Side-chain swaps in a minibinder against a bacterial nuclear transport factor 2 family protein

Target sequence: MDIQQLQDEFAIRKLAEQYSDAANRVDAGLFRALWTADAEWIIGPPISRQFVGLDNIVTAFDHLLNSWDFFVQLSTSAHIQVTGATATANFYVNEIARSQPDGTNSNYNLARYTDELVKVDGAWLFRKRDYRVLYLDQTPLTGTAFHVR

Starting binder sequence: MTLLEQTEAVFEENREYFPEGKARLYAFFLELAREDGDTPENQAFLEFLKAKQQRQAALARAKRAQ

None of these binders was made or assayed, and all structures and effects on binding are computed predictions.

1. The first mutant combined K22S and D36Y in helix 2 of the starting binder, which served as the initial reference. K22 had lain against target S67, W68 and S99, and D36 had formed a salt bridge with target R49. The pair was predicted to impair binding severely. The serine only grazed S67 and S99, and the tyrosine rested on R49 without offering it a countercharge. Either loss could have contributed.

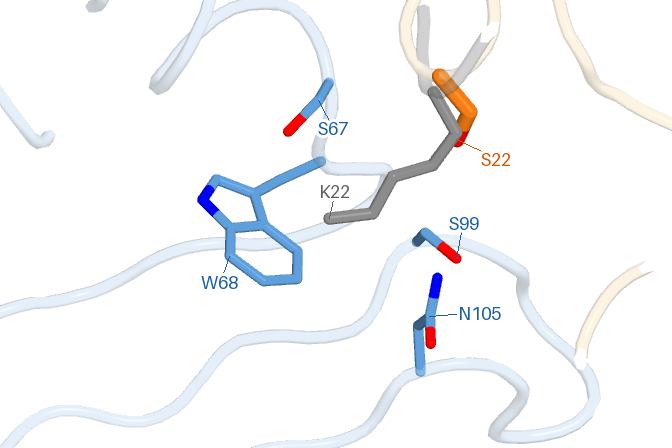
K22S beside target S67, W68, S99 and N105, with the old side chain in gray, the new one in orange and target residues in blue. These views use one predicted model apiece and draw its polar contacts as dashes; the description keeps to bonds found in a majority of the models.

2. A33Q in helix 2 was paired with Q56D in helix 3. Both original residues were peripheral, A33 just reaching target R49 and Q56 brushing target S99, T104 and N105. Binding was predicted to be impaired. The glutamine remained marginal to R49, while the aspartate gained a hydrogen bond to N105. These contacts did not explain the decline.

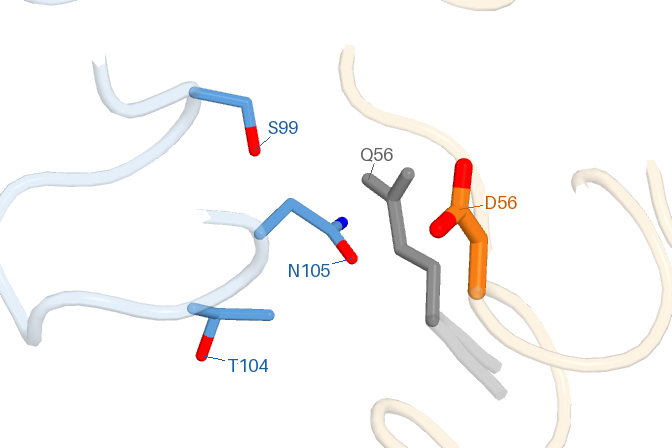
Q56D with target S99, T104 and N105.

3. F28I and D36S altered the ring lying across target F51, T59, A60 and H63 and the carboxylate paired with target R49. A large impairment of binding was predicted, and the mutant could not be placed reliably on the target. Isoleucine lacks a broad aromatic face and serine lacks a charge, so both sites may have suffered.

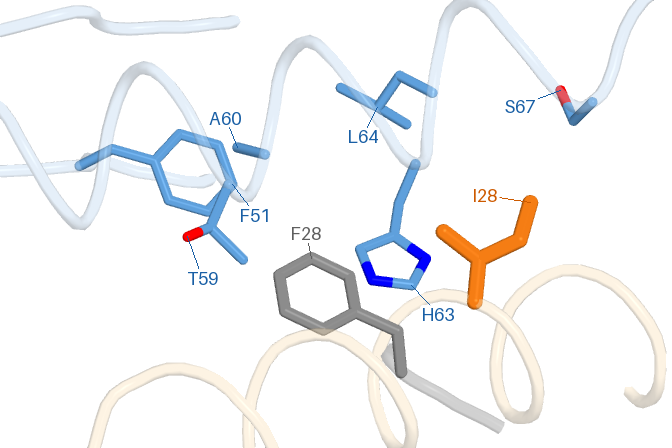
F28I with target F51, T59, A60, H63, L64 and S67.

4. Helix 3 received N42G and F48Q. N42 had hydrogen-bonded to target R49, and F48 had covered target P46. Predicted binding was essentially unchanged, and the reference was kept. The glycine made no lasting contact, the glutamine still lay against P46, and binder K52 lost its hydrogen bond to target N105. Neither hydrogen bond nor the ring at 48 appeared essential.

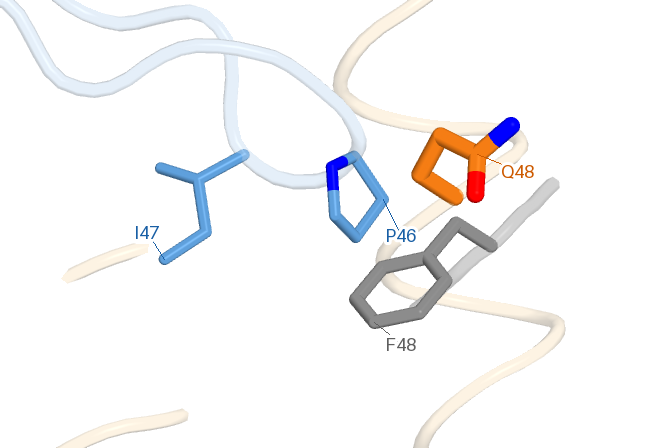
F48Q with target P46 and I47.

5. L25W and L32V replaced leucines in helix 2, the first seated on target H63, L64 and S67, the second on target R49 and F51. Together they were predicted to impair binding greatly. No dependable bound arrangement emerged. Tryptophan may have crowded the target helix, or the shorter valine may have fallen short of the target strand.

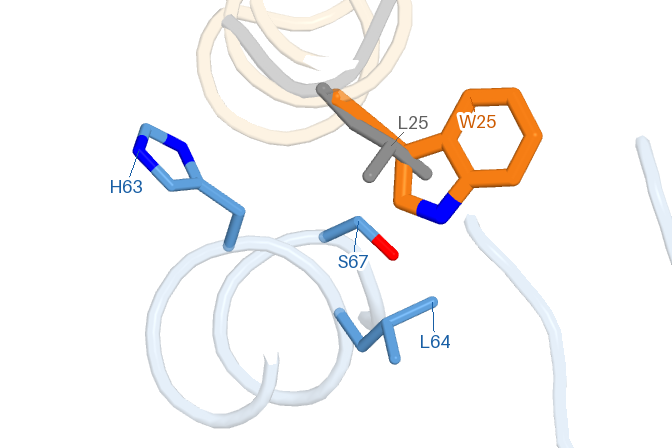
L25W with target H63, L64 and S67.

6. D36Y was next combined with F48Y, changing the salt-bridge partner of target R49 and the ring on target P46. The prediction was a severe impairment of binding, with the binder's position left uncertain. Every mutant lacking D36 had now fared badly, which suggested that its charge mattered, although each had carried a second swap.

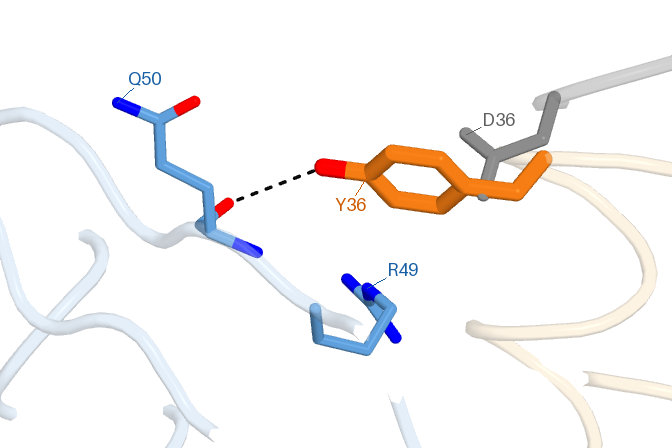
D36Y with target R49 and Q50.

7. In Y26E with F28M, the tyrosine had only skimmed target N105, whereas the phenylalanine had sat on target F51, T59, A60 and H63. These swaps were predicted to impair binding heavily and gave no trustworthy complex. Flexible methionine was plausibly a poor substitute for a rigid ring, though the new charge at 26 could also have interfered.

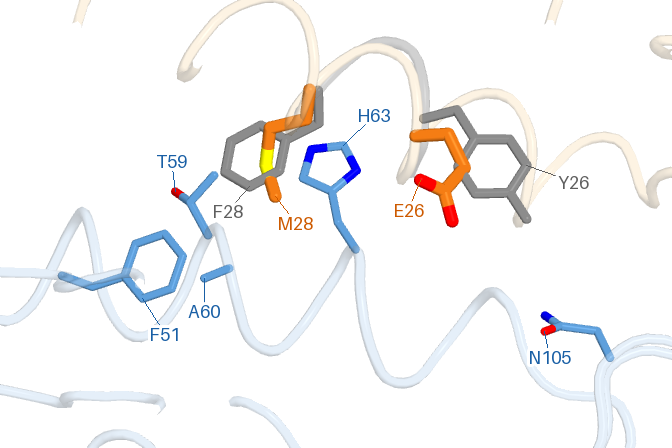
F28M and Y26E with target F51, T59, A60, H63 and N105.

8. K22F put a ring where lysine had met target S67, W68 and S99, and F28N removed the ring from the patch around target F51 and H63. Binding was predicted to be greatly impaired. The model did not settle on a binding mode. A small polar amide seemed ill suited to that largely nonpolar patch, and the effect of K22F could not be separated.

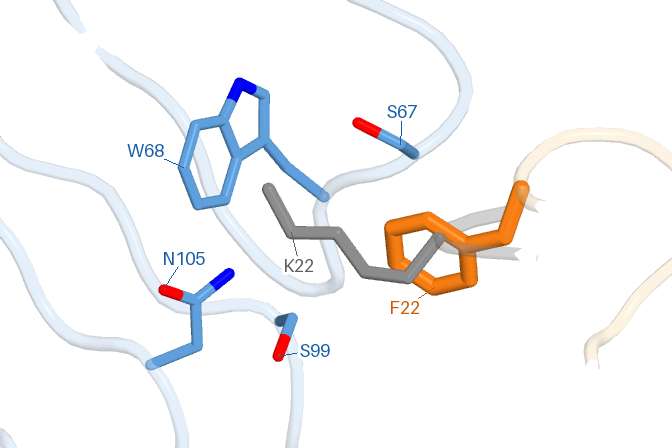
K22F with target S67, W68, S99 and N105.

9. G21Q was tested with F28L. The glycine had been at the fringe of target N66 and S67, and the phenylalanine against target F51, T59, A60 and H63. For this pair, a large impairment of binding was predicted, with no reliable placement. Leucine preserved hydrophobicity, hinting that position 28 also needed size or flatness, but the loss of glycine may have contributed.

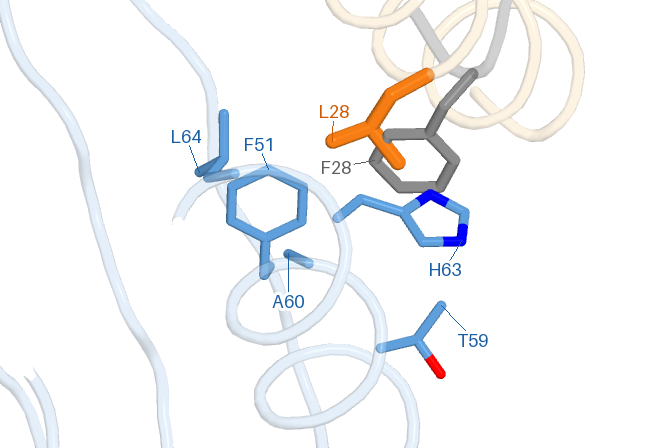
F28L with target F51, T59, A60, H63 and L64.

10. A33N and R55L changed residues in slight contact with target R49 and Q138, respectively. They were predicted to impair binding substantially. The asparagine hydrogen-bonded to R49, but binder F45 no longer lay against that arginine. The leucine had no persistent partner, and binder K63 gained a hydrogen bond to target T104. Disturbed packing around R49, or the loss of a long polar residue at 55, may have outweighed the new bonds.

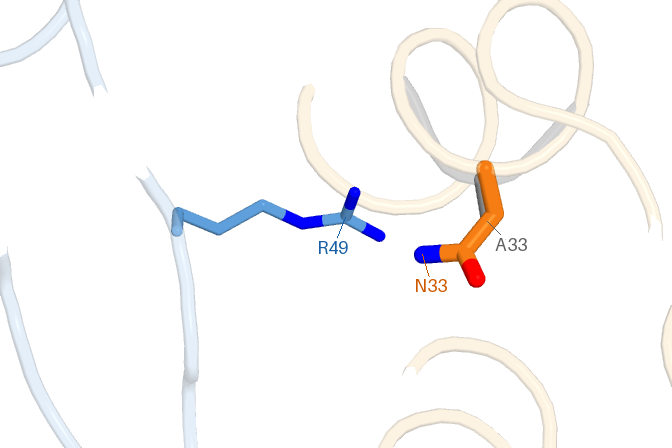
A33N with target R49.

11. K22I and F48V introduced branched aliphatic residues where lysine had touched target S67, W68 and S99 and phenylalanine had touched target P46. Little change in binding was predicted, so the starting design remained the reference. Isoleucine kept S67 and S99, and valine kept P46. The positive charge at 22 and its contact with W68 thus seemed dispensable.

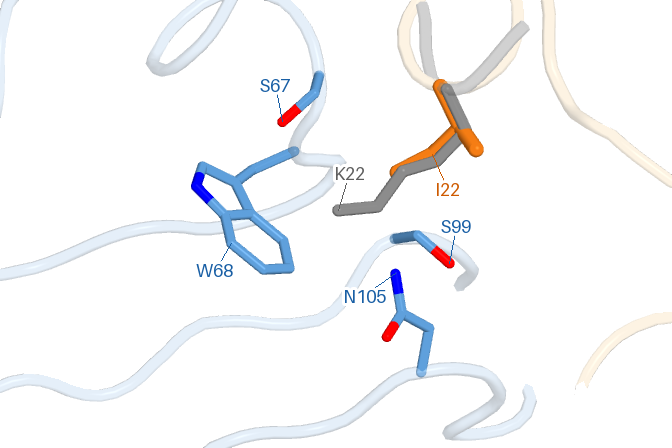
K22I with target S67, W68, S99 and N105.

12. The swaps N42D and Q56H affected a hydrogen-bond partner of target R49 and a glutamine loosely adjoining target S99, T104 and N105. The mutant was predicted to impair binding sharply, and its position on the target was unresolved. Because glycine had been tolerated at 42, a lost hydrogen bond was an unlikely explanation. The histidine, or an added negative charge near binder D36, may have been unfavorable.

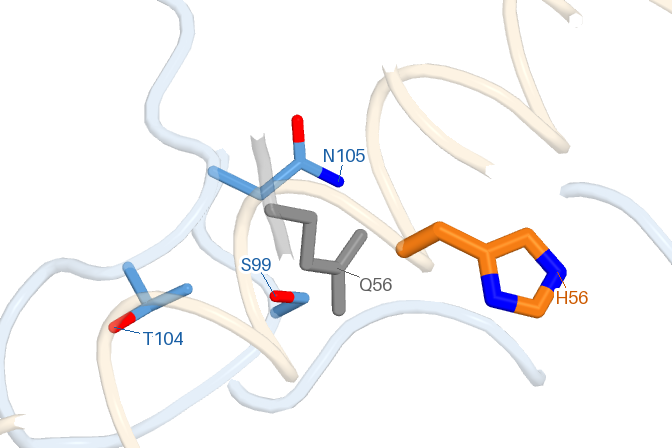
Q56H overlaid on the reference pose, with target S99, T104 and N105.

13. F28W was combined with A60V in binder helix 3. F28 had rested on target F51, T59, A60 and H63, while the binder's own A60 had made no stable contact. The pair was predicted to improve binding and became the reference. Tryptophan met the same target residues, valine just reached target Q100, and binder K63 gained packing on target T104. The larger ring probably covered its patch more fully, although a contribution from valine could not be excluded.

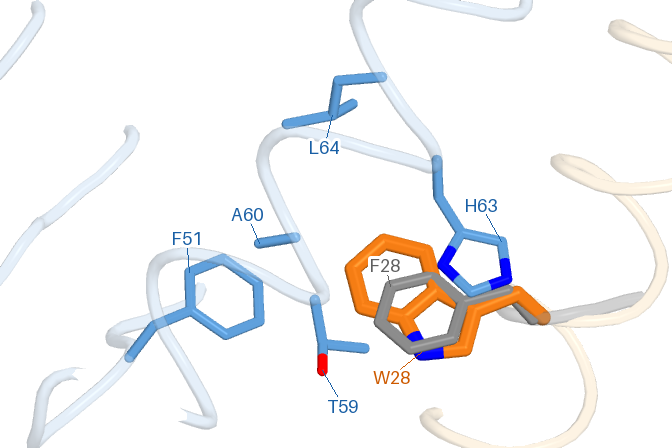
F28W with target F51, T59, A60, H63 and L64.

14. On this reference, P19N changed a loop proline lying against target S99 and Q100, and W28L changed the ring spanning target F51, T59, A60 and H63. Binding was predicted to be severely impaired. Leucine retained only H63. The asparagine hydrogen-bonded to the S99 backbone, and binder R24 gained a salt bridge to target D62 and packing on H63. These gains apparently could not offset the loss of the ring, and perhaps of the proline's rigidity.

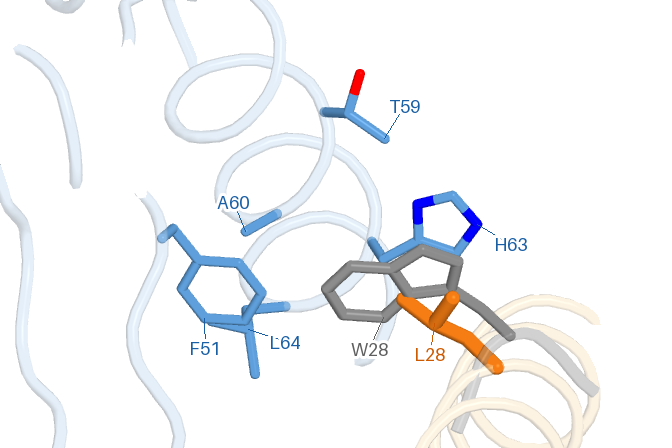
W28L with target F51, T59, A60, H63 and L64.

15. K22V and A33S followed. In the reference, K22 had hydrogen-bonded to target S67 and lain against S67, W68 and S99, while A33 had scarcely reached target R49. An improvement in binding was predicted, and this mutant became the reference. Valine packed on S67 alone, and serine hydrogen-bonded to R49. Elsewhere, binder R24 met target H63, binder V60 met target T104 and binder R55 hydrogen-bonded to the backbone of target Q138, while binder Q56 lost a hydrogen bond to target N105. Serine may have been small enough to bond to R49 without displacing its other partners, as asparagine may have done, but neither swap was tested alone.

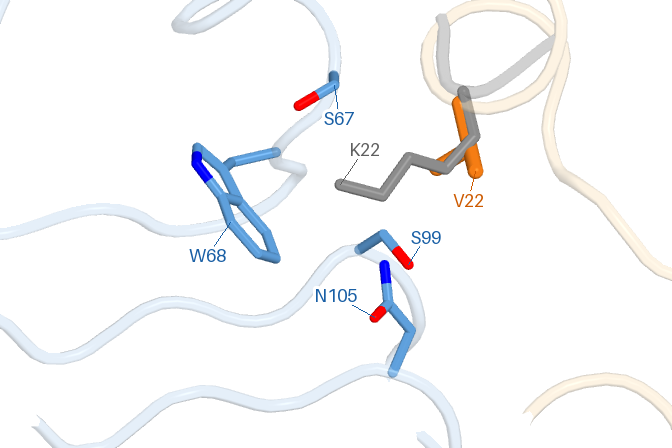
K22V with target S67, W68, S99 and N105.

16. L25A and F29W shifted bulk along helix 2. L25 had contacted target H63, L64 and S67, and F29 target I47 and L64. The combination was predicted to impair binding. Alanine only grazed H63 and S67, whereas the new tryptophan extended its contacts to target R49 and F51. Binder W28 gained target L64 but lost T59, and binder R24 left H63. The extra bulk seemed to rearrange the interface without making up for the missing leucine.

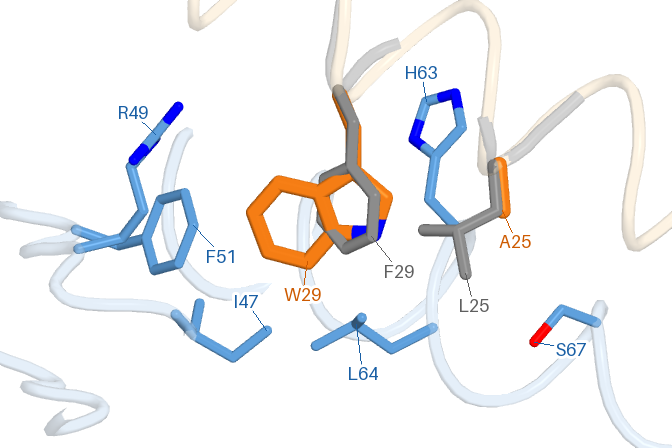
F29W and L25A with target I47, R49, F51, H63, L64 and S67.

17. L59R and K63R replaced helix 3 residues that had both leaned on target T104. No appreciable change in binding was predicted, and the swaps were not carried forward. R59 hydrogen-bonded to the backbones of target T104 and Q138 and lay against T104 and P140. R63 packed on target D102 and formed a salt bridge with it, while binder R55 moved its hydrogen bond off the Q138 backbone to the side chain. These polar contacts with target loops may have only repaid the cost of shedding water and ordering long side chains.

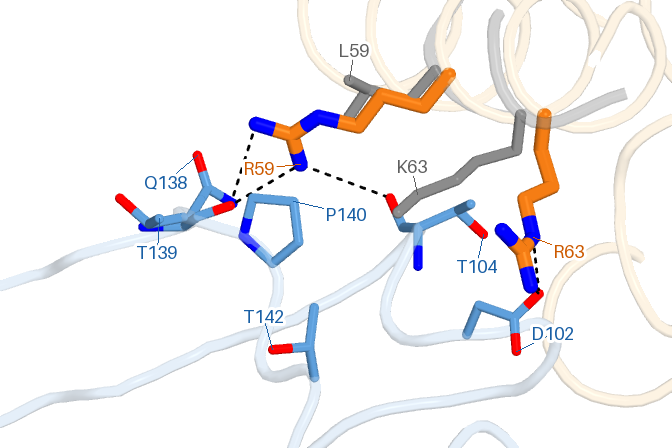
L59R and K63R with target D102, T104, Q138, T139, P140 and T142.

18. P19M and K52A altered the loop residue resting on target Q100 and the lysine hydrogen-bonded to target N105. The predicted result was a large impairment of binding, with no well-defined complex. That hydrogen bond had been lost harmlessly in mutant 4, so a loosened loop or the missing lysine side chain as a whole was a likelier cause.

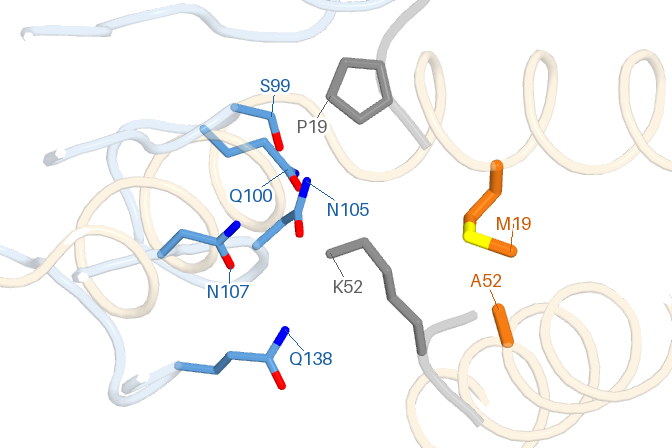
P19M and K52A overlaid on the reference pose, with target S99, Q100, N105, N107 and Q138.

19. S33W was paired with R55Y. S33 had hydrogen-bonded to target R49, and R55 had lain along target Q138 and bonded to its backbone. The swaps were predicted to impair binding greatly. Tryptophan only brushed target I47 and R49, and tyrosine hardly reached Q138. Binder L32 lost target F51, and binder N42 and F45 both lost R49. A bulky ring at 33 probably disrupted the packing around the arginine, with the loss of R55 possibly adding to the effect.

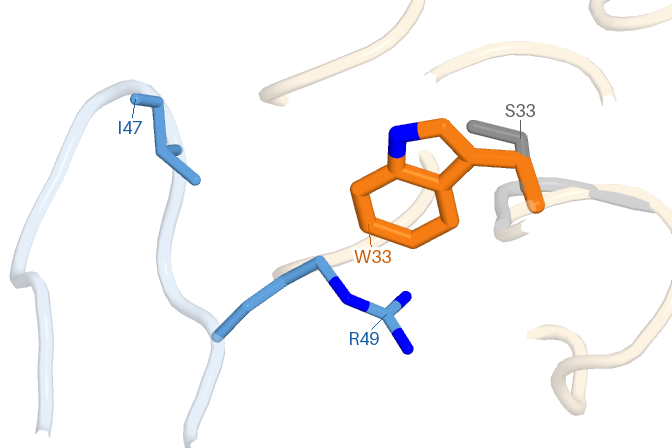
S33W with target I47 and R49.

The best design overall was mutant 15, which carried K22V, F28W, A33S and A60V. It was predicted to bind far better than the starting design, and its interface was modelled with confidence.

Final binder sequence: MTLLEQTEAVFEENREYFPEGVARLYAWFLELSREDGDTPENQAFLEFLKAKQQRQAALVRAKRAQ

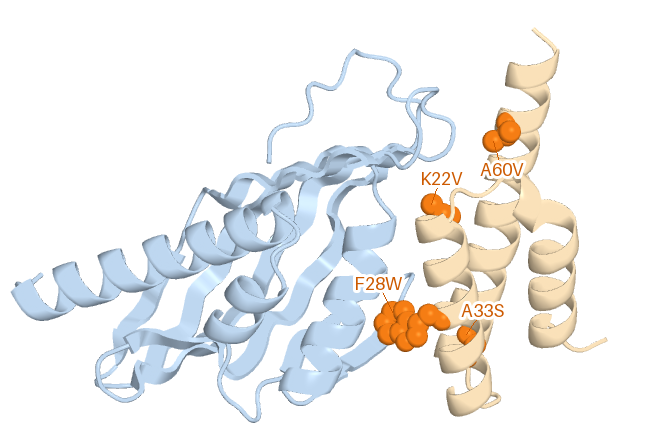
The final complex, with the target in pale blue, the binder in pale orange and side chains that differ from the start as orange spheres.

Because all swaps came in pairs, preferences at single positions remained inferences. The predictions favored a large aromatic residue at binder position 28, covering target F51, T59, A60 and H63. Tryptophan was in the best design, and every nonaromatic replacement accompanied a large loss. Around it, they favored keeping L25, F29 and L32 as a hydrophobic face against target I47, F51, H63 and L64, without redistributing their bulk.

At target R49, the predictions favored a negative charge at binder position 36, a small hydrogen-bonding serine at 33, and nonpolar support from L32 and F45. Larger residues at 33 and neutral ones at 36 appeared only in mutants with poorer predicted binding.

Toward the edges, a branched aliphatic residue suited binder position 22 beside target S67, valine was accommodated at 60 beside target T104, and position 48 tolerated glutamine or valine. The predictions also supported retaining binder P19, K52, R55 and Q56 near the target loops, though on weaker evidence. They gave no support to adding hydrogen bonds or salt bridges at the expense of the central packing.